# Mutations in a nanobody directed at an MmcQ/YjbR family protein

The target was a bacterial DNA-binding protein of the MmcQ/YjbR family, with the sequence: MPKSRKDVTSNERFAKIVKALSGHPGVTPPSDTTQSRKKFGSSGLKINDKIFAMISSKGEFVVKLPEQRVDGLVTSGKGKRFDPGHGRLMKEWLTVETTSEKVWLQLAKEAMEFVASKT

The starting binder was a 121-residue nanobody: DVQLVESGGGLVQPGGSLRLSCAASGFTSSFGAMGWFRQAPGKEREFIGTIRVLAESTWYAVSEKGRFTISRDNSKNTLYLQMNSLRPEDTAVYYCARSNRYALSSGFDYWGQGTLVTVSS

Structure prediction before any mutation:
Amino acid sequence: MPKSRKDVTSNERFAKIVKALSGHPGVTPPSDTTQSRKKFGSSGLKINDKIFAMISSKGEFVVKLPEQRVDGLVTSGKGKRFDPGHGRLMKEWLTVETTSEKVWLQLAKEAMEFVASKT
Amino acid sequence: DVQLVESGGGLVQPGGSLRLSCAASGFTSSFGAMGWFRQAPGKEREFIGTIRVLAESTWYAVSEKGRFTISRDNSKNTLYLQMNSLRPEDTAVYYCARSNRYALSSGFDYWGQGTLVTVSS
């Protein structure tokens, strides 16, 4: 029987994204180093040492995209602006609201290219 | 040696459809965008739309109002333009273009020779 999409956890789905993108030059997979305090992006995918995608502490898939792209995706109902908690404003981060692996991979690729282009 | 070669142009009747192809070769970067442009006789070159090479997300000029669809076959390194509900005003030379940069505000660096589309009875 094919595995239901409802049975796939966010962590398992993210692991597939990591595997698909880790072959790209400059990509660093998430660190398995544990820290006493959670740091934003410490367990995320990086391109040239800059984070572009991660799973939040709440299990949400979060990607870094240009502000205008984030705005468009929010307006079209594909996600919401990432809220890391009190005191943070994050114009270039999207919480993805679909469980589609294809959509996650597409957005991760957009994010990787965007972050790579920033220097 | 980078190269972009368009094909699939020709004569089509109003209301008809046509699919253009652009074969790309010699590009080594997985980043950047490909796009379609057109130039009607006596007019400036007009942007139609783009697709990100890696992510394949698309972006269209508002003026074409959903009649055209850009797609790409990654396995064949080929860009397509599906044109539906064609009108005489769509008569133009159609160009494929490529940029290796994320930001497209500085334009596209590589261009094909173009393929002529004529929409006429």

The site on the target comprised a helical stretch (Q106, K109, E110, M112, E113, F114, A116 and S117), the helical residues Q68 and R69, and the loop residues H24, P66 and T119. Numbering runs sequentially along each chain and follows no antibody scheme. All structures and binding outcomes described here were computed, not measured. Each variant added one mutation to the working design, meaning the best design up to that point.

## S57R

S57, in the binder's CDR2, formed a hydrogen bond with target E110. The predicted effect of S57R was highly unfavorable for binding. The variant could not be placed reliably on the target, and serine was kept. Although arginine can pair with glutamate, its long side chain may not have fitted where the small hydroxyl did.

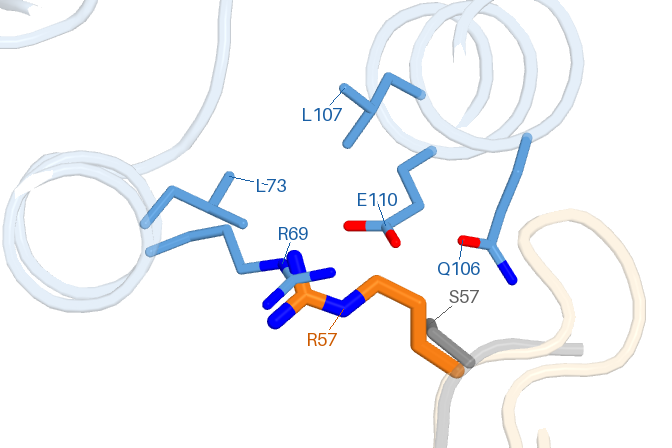
S57R overlaid on the earlier pose near target R69, Q106 and E110, with the old side chain gray, the new one orange and target residues blue. Dashes in these pictures mark polar contacts in a single prediction; some don't hold up in repeat predictions, and the text doesn't count them.

## Y102R

Y102, in CDR3, lay against target P66, E113 and F114. The Y102R variant was predicted to bind far less strongly than the working design and was discarded. No dependable binding geometry emerged, possibly because a flexible, charged side chain could not replace the ring's packing against proline and phenylalanine.

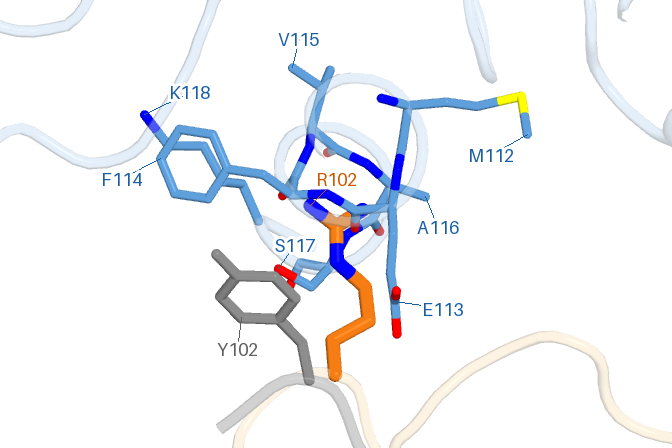
Y102R overlaid on the earlier pose near target E113, F114 and S117.

## R52L

R52, in CDR2, made a salt bridge with target E113. R52L was a probable improvement in modelled binding, and this variant became the working design. The leucine rested against target E110. An exposed salt bridge often barely repays the cost of shedding water, so compact nonpolar packing may have been worth more here.

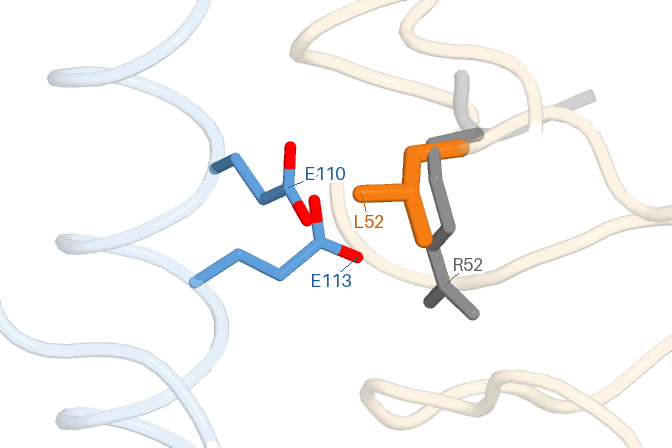
R52L beside target E110 and E113.

## Y102K

In the new working design, binder Y102 contacted target P66, E110, E113 and F114, hydrogen-bonded to E110 and made a backbone hydrogen bond with S117. The predicted affinity conferred by Y102K trailed that of the working design by a wide margin, so tyrosine stayed. Like arginine, lysine gave no well-defined complex, suggesting that positive charge near the target's glutamates could not compensate for losing the ring.

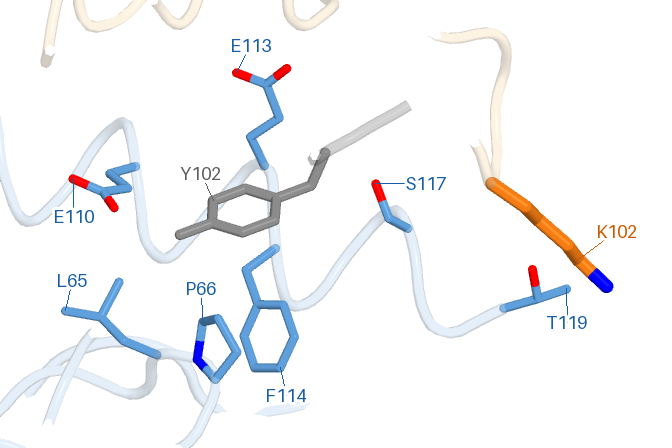
Y102K overlaid on the earlier pose near target P66, E110, E113 and F114.

## E56G

E56, in CDR2, only grazed target Q106. Carrying E56G, the nanobody was predicted to bind about as well as the working design, and the mutation was not adopted. Glycine was equally peripheral to Q106, while binder R101 gained packing against target S117. The glutamate side chain apparently contributed little in this setting.

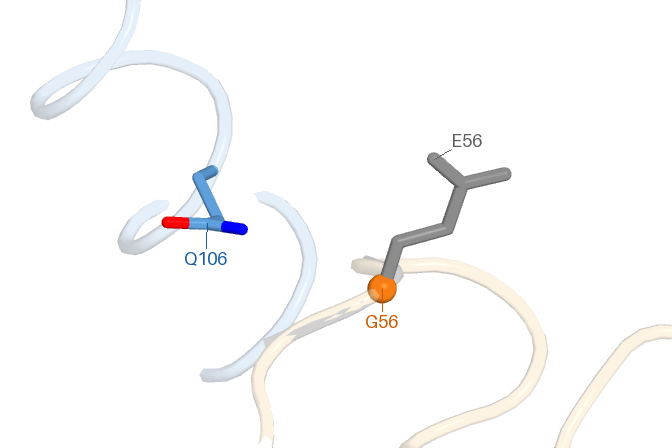
E56G beside target Q106.

## L104P

L104, in CDR3, sat against target Q68 and R69. With L104P, the complex was expected to be much less stable, and leucine was retained. Proline made no persistent target contact, and the backbone hydrogen bond between binder A55 and target Q106 disappeared. Besides removing leucine's reach, proline may have constrained the loop in an unsuitable shape.

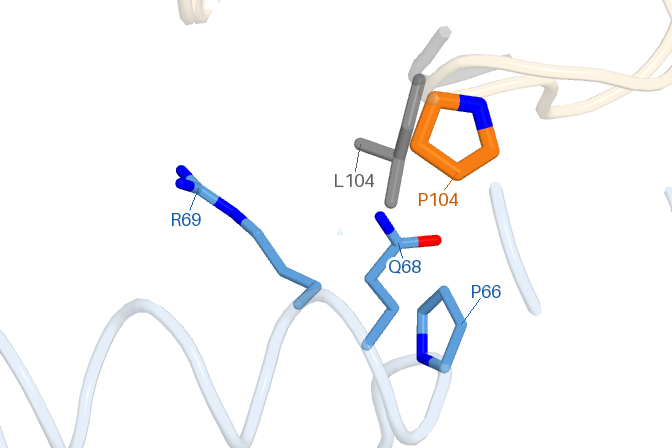
L104P beside target P66, Q68 and R69.

## L54F

L54, in CDR2, packed against target K109. The computed effect of L54F was favorable for binding, and it joined R52L in the working design. Phenylalanine kept the K109 contact and also reached target L21, H24, M112 and E113. Elsewhere, binder R101 gained packing against target S117 and a hydrogen bond to its backbone. The broader ring probably covered a partly nonpolar patch that leucine had left open.

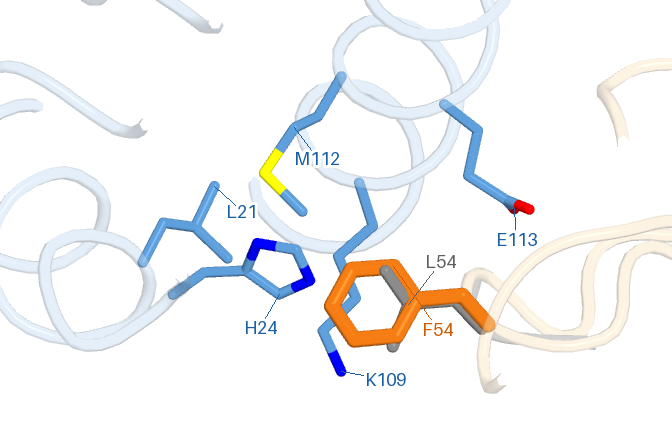
L54F among target L21, H24, K109, M112 and E113.

## V53I

V53, in CDR2, made only glancing contact with target E113. The V53I variant was modelled as binding about as strongly as the working design, which remained unchanged. Isoleucine had no consistent target contact, binder F31 lost its packing with target H24 and A116, and binder R101 lost its packing with target S117. The contacts did not explain why these losses cost so little.

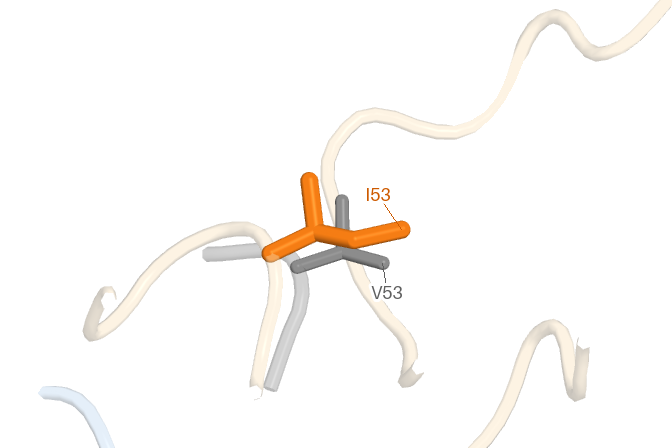
V53I, with no target residue near enough to be drawn.

## G32R

G32, in CDR1, made a backbone hydrogen bond with target E113. In predicted binding, G32R was probably a wash, and it was not carried forward. Arginine formed a salt bridge with E113, and binder E56 gained a backbone hydrogen bond with target Q106. However, binder F31 no longer packed against target H24, M112 and E113, which plausibly offset the polar gains.

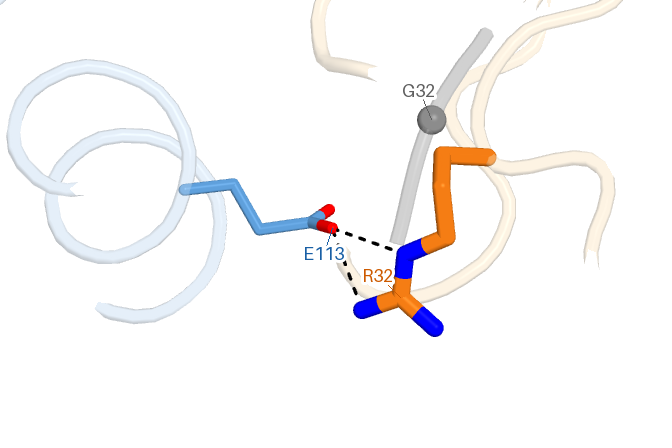
G32R beside target E113.

## F54E

Binder F54 lay across target L21, H24, K109, M112 and E113. The computed affinity with F54E fell below that of the working design, so phenylalanine remained. Glutamate merely brushed H24, K109, M112 and E113. Any attraction to the target's lysine seemingly failed to repay the lost packing, and E113 may have repelled the added negative charge.

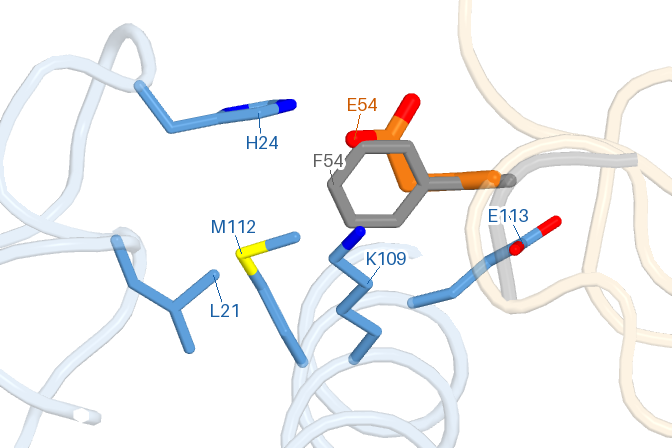
F54E among target L21, H24, K109, M112 and E113.

## S105D

S105, in CDR3, was in marginal contact with target Q68. Carrying S105D, the nanobody was predicted to be a far weaker binder than the working design, and the mutation was rejected. Its position on the target became uncertain. Serine's slight contact did not explain so large an effect, although a charge at the interface edge could have been costly to desolvate.

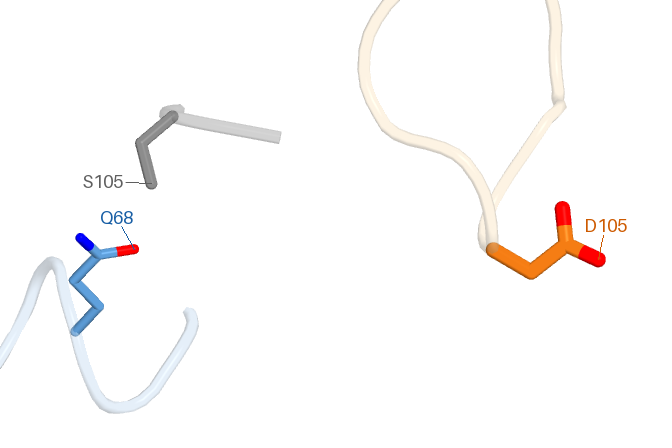
S105D overlaid on the earlier pose near target Q68.

## R101N

R101, in CDR3, packed against target S117 and hydrogen-bonded to its backbone. With R101N, the complex was expected to be about as stable as before, and arginine was kept. Asparagine only skimmed S117, and binder F54 lost contact with target L21, suggesting that these interactions were dispensable.

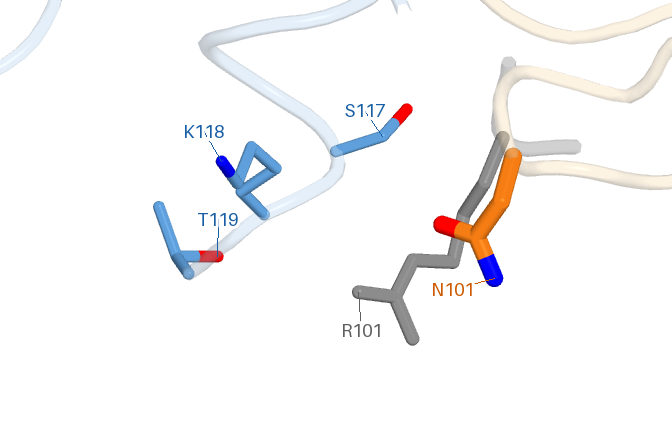
R101N beside target S117, K118 and T119.

## A55I

A55, in CDR2, nestled against target K109 and E110 and made a backbone hydrogen bond with E113. The predicted effect of A55I was strongly unfavorable for binding, so alanine stayed. No reliable complex was obtained. The loop probably lay too close to the target helix to admit a bulky, branched side chain.

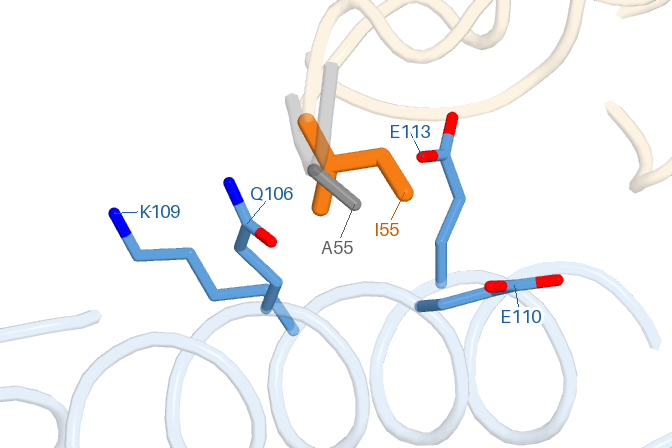
A55I among target Q106, K109, E110 and E113.

## E56G in the presence of L54F

Binder E56 still scarcely reached target Q106 when E56G was applied to the working design that now contained L54F. This variant was predicted to bind more strongly and became the working design. Glycine itself remained marginal, but the adjacent binder S57 gained a hydrogen bond to target Q106 and packing against E110. Binder F54 and W59 lost contact with target L21 and Q68, respectively, and binder R101 lost its hydrogen bond to the target S117 backbone.

Glycine's flexibility may have let CDR2 settle against the helix. Because the same mutation had been neutral with leucine at position 54, its benefit appeared to depend on the phenylalanine.

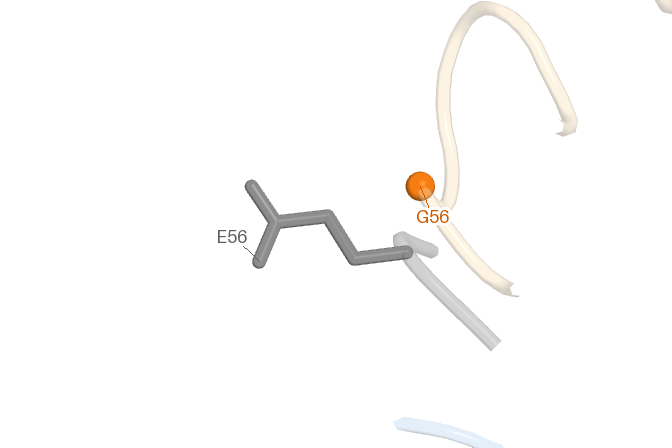
E56G, with no target residue near enough to be drawn.

## G32M

Binder G32 still formed its backbone hydrogen bond with target E113. G32M was a probable impairment of modelled binding and was set aside. Methionine preserved that bond, and binder W59 regained contact with target Q68. However, CDR2 lost the backbone hydrogen bonds linking F54 to target E113 and A55 to target Q106, along with the bond from S57 to Q106. As with arginine, a side chain here seemed to disturb other contacts, but methionine offered no salt bridge in return.

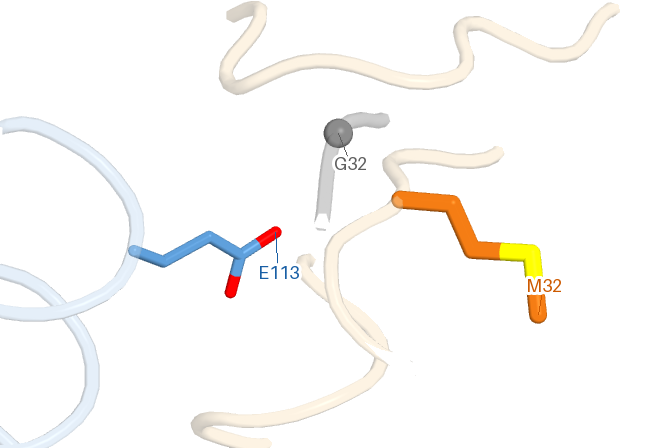
G32M beside target E113.

## F54H

Binder F54 covered target H24, K109, M112 and E113 and made a backbone hydrogen bond with E113. The predicted affinity conferred by F54H fell far short of that of the working design, and phenylalanine was retained. Histidine packed only against K109. Binder A55 lost its backbone hydrogen bonds with target Q106 and E113, and binder S57 lost its bond to Q106. Together with F54E, this suggested a need for a large nonpolar surface, which a smaller, polar ring could not supply.

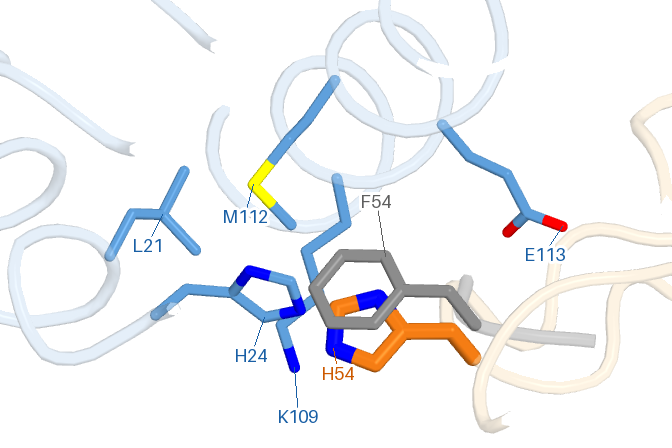
F54H among target L21, H24, K109, M112 and E113.

## R52L, L54F and E56G together

The best design carried R52L, L54F and E56G, all in CDR2. It was predicted to bind far better than the starting nanobody, with a confidently modelled interface. Its sequence was: DVQLVESGGGLVQPGGSLRLSCAASGFTSSFGAMGWFRQAPGKEREFIGTILVFAGSTWYAVSEKGRFTISRDNSKNTLYLQMNSLRPEDTAVYYCARSNRYALSSGFDYWGQGTLVTVSS

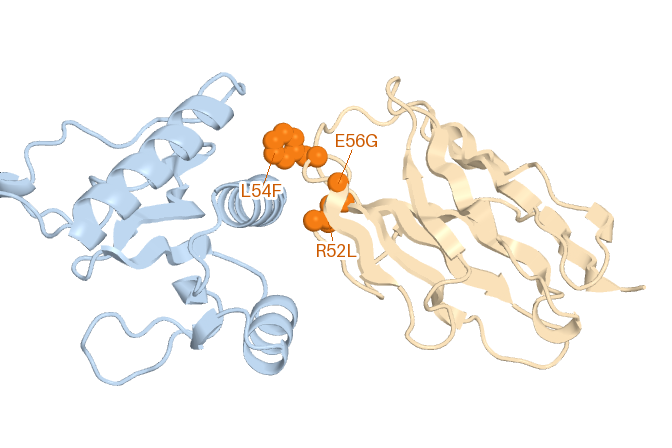
The whole final complex, with the target pale blue, the binder pale orange and the side chains that differ from the start as orange spheres.

Against this target, the predictions favored close packing along the helix bearing E110 and E113 over added positive charge. In the binder's CDR2, this meant leucine at 52, a large nonpolar ring at 54, a small residue at 55 and a small hydrogen-bonding residue at 57, with glycine at 56 once F54 was present. In CDR3, they favored tyrosine at 102, against target P66 and F114, and leucine at 104, against target Q68 and R69. Binder F31 and W59 also supplied packing, though neither was varied, while V53I and R101N made little difference and neither replacement improved on glycine at 32.

The changes to avoid in the binder, according to the predictions, were polar or acidic residues at 54, bulk at 55, arginine at 57, basic residues at 102, methionine at 32, proline at 104 and aspartate at 105.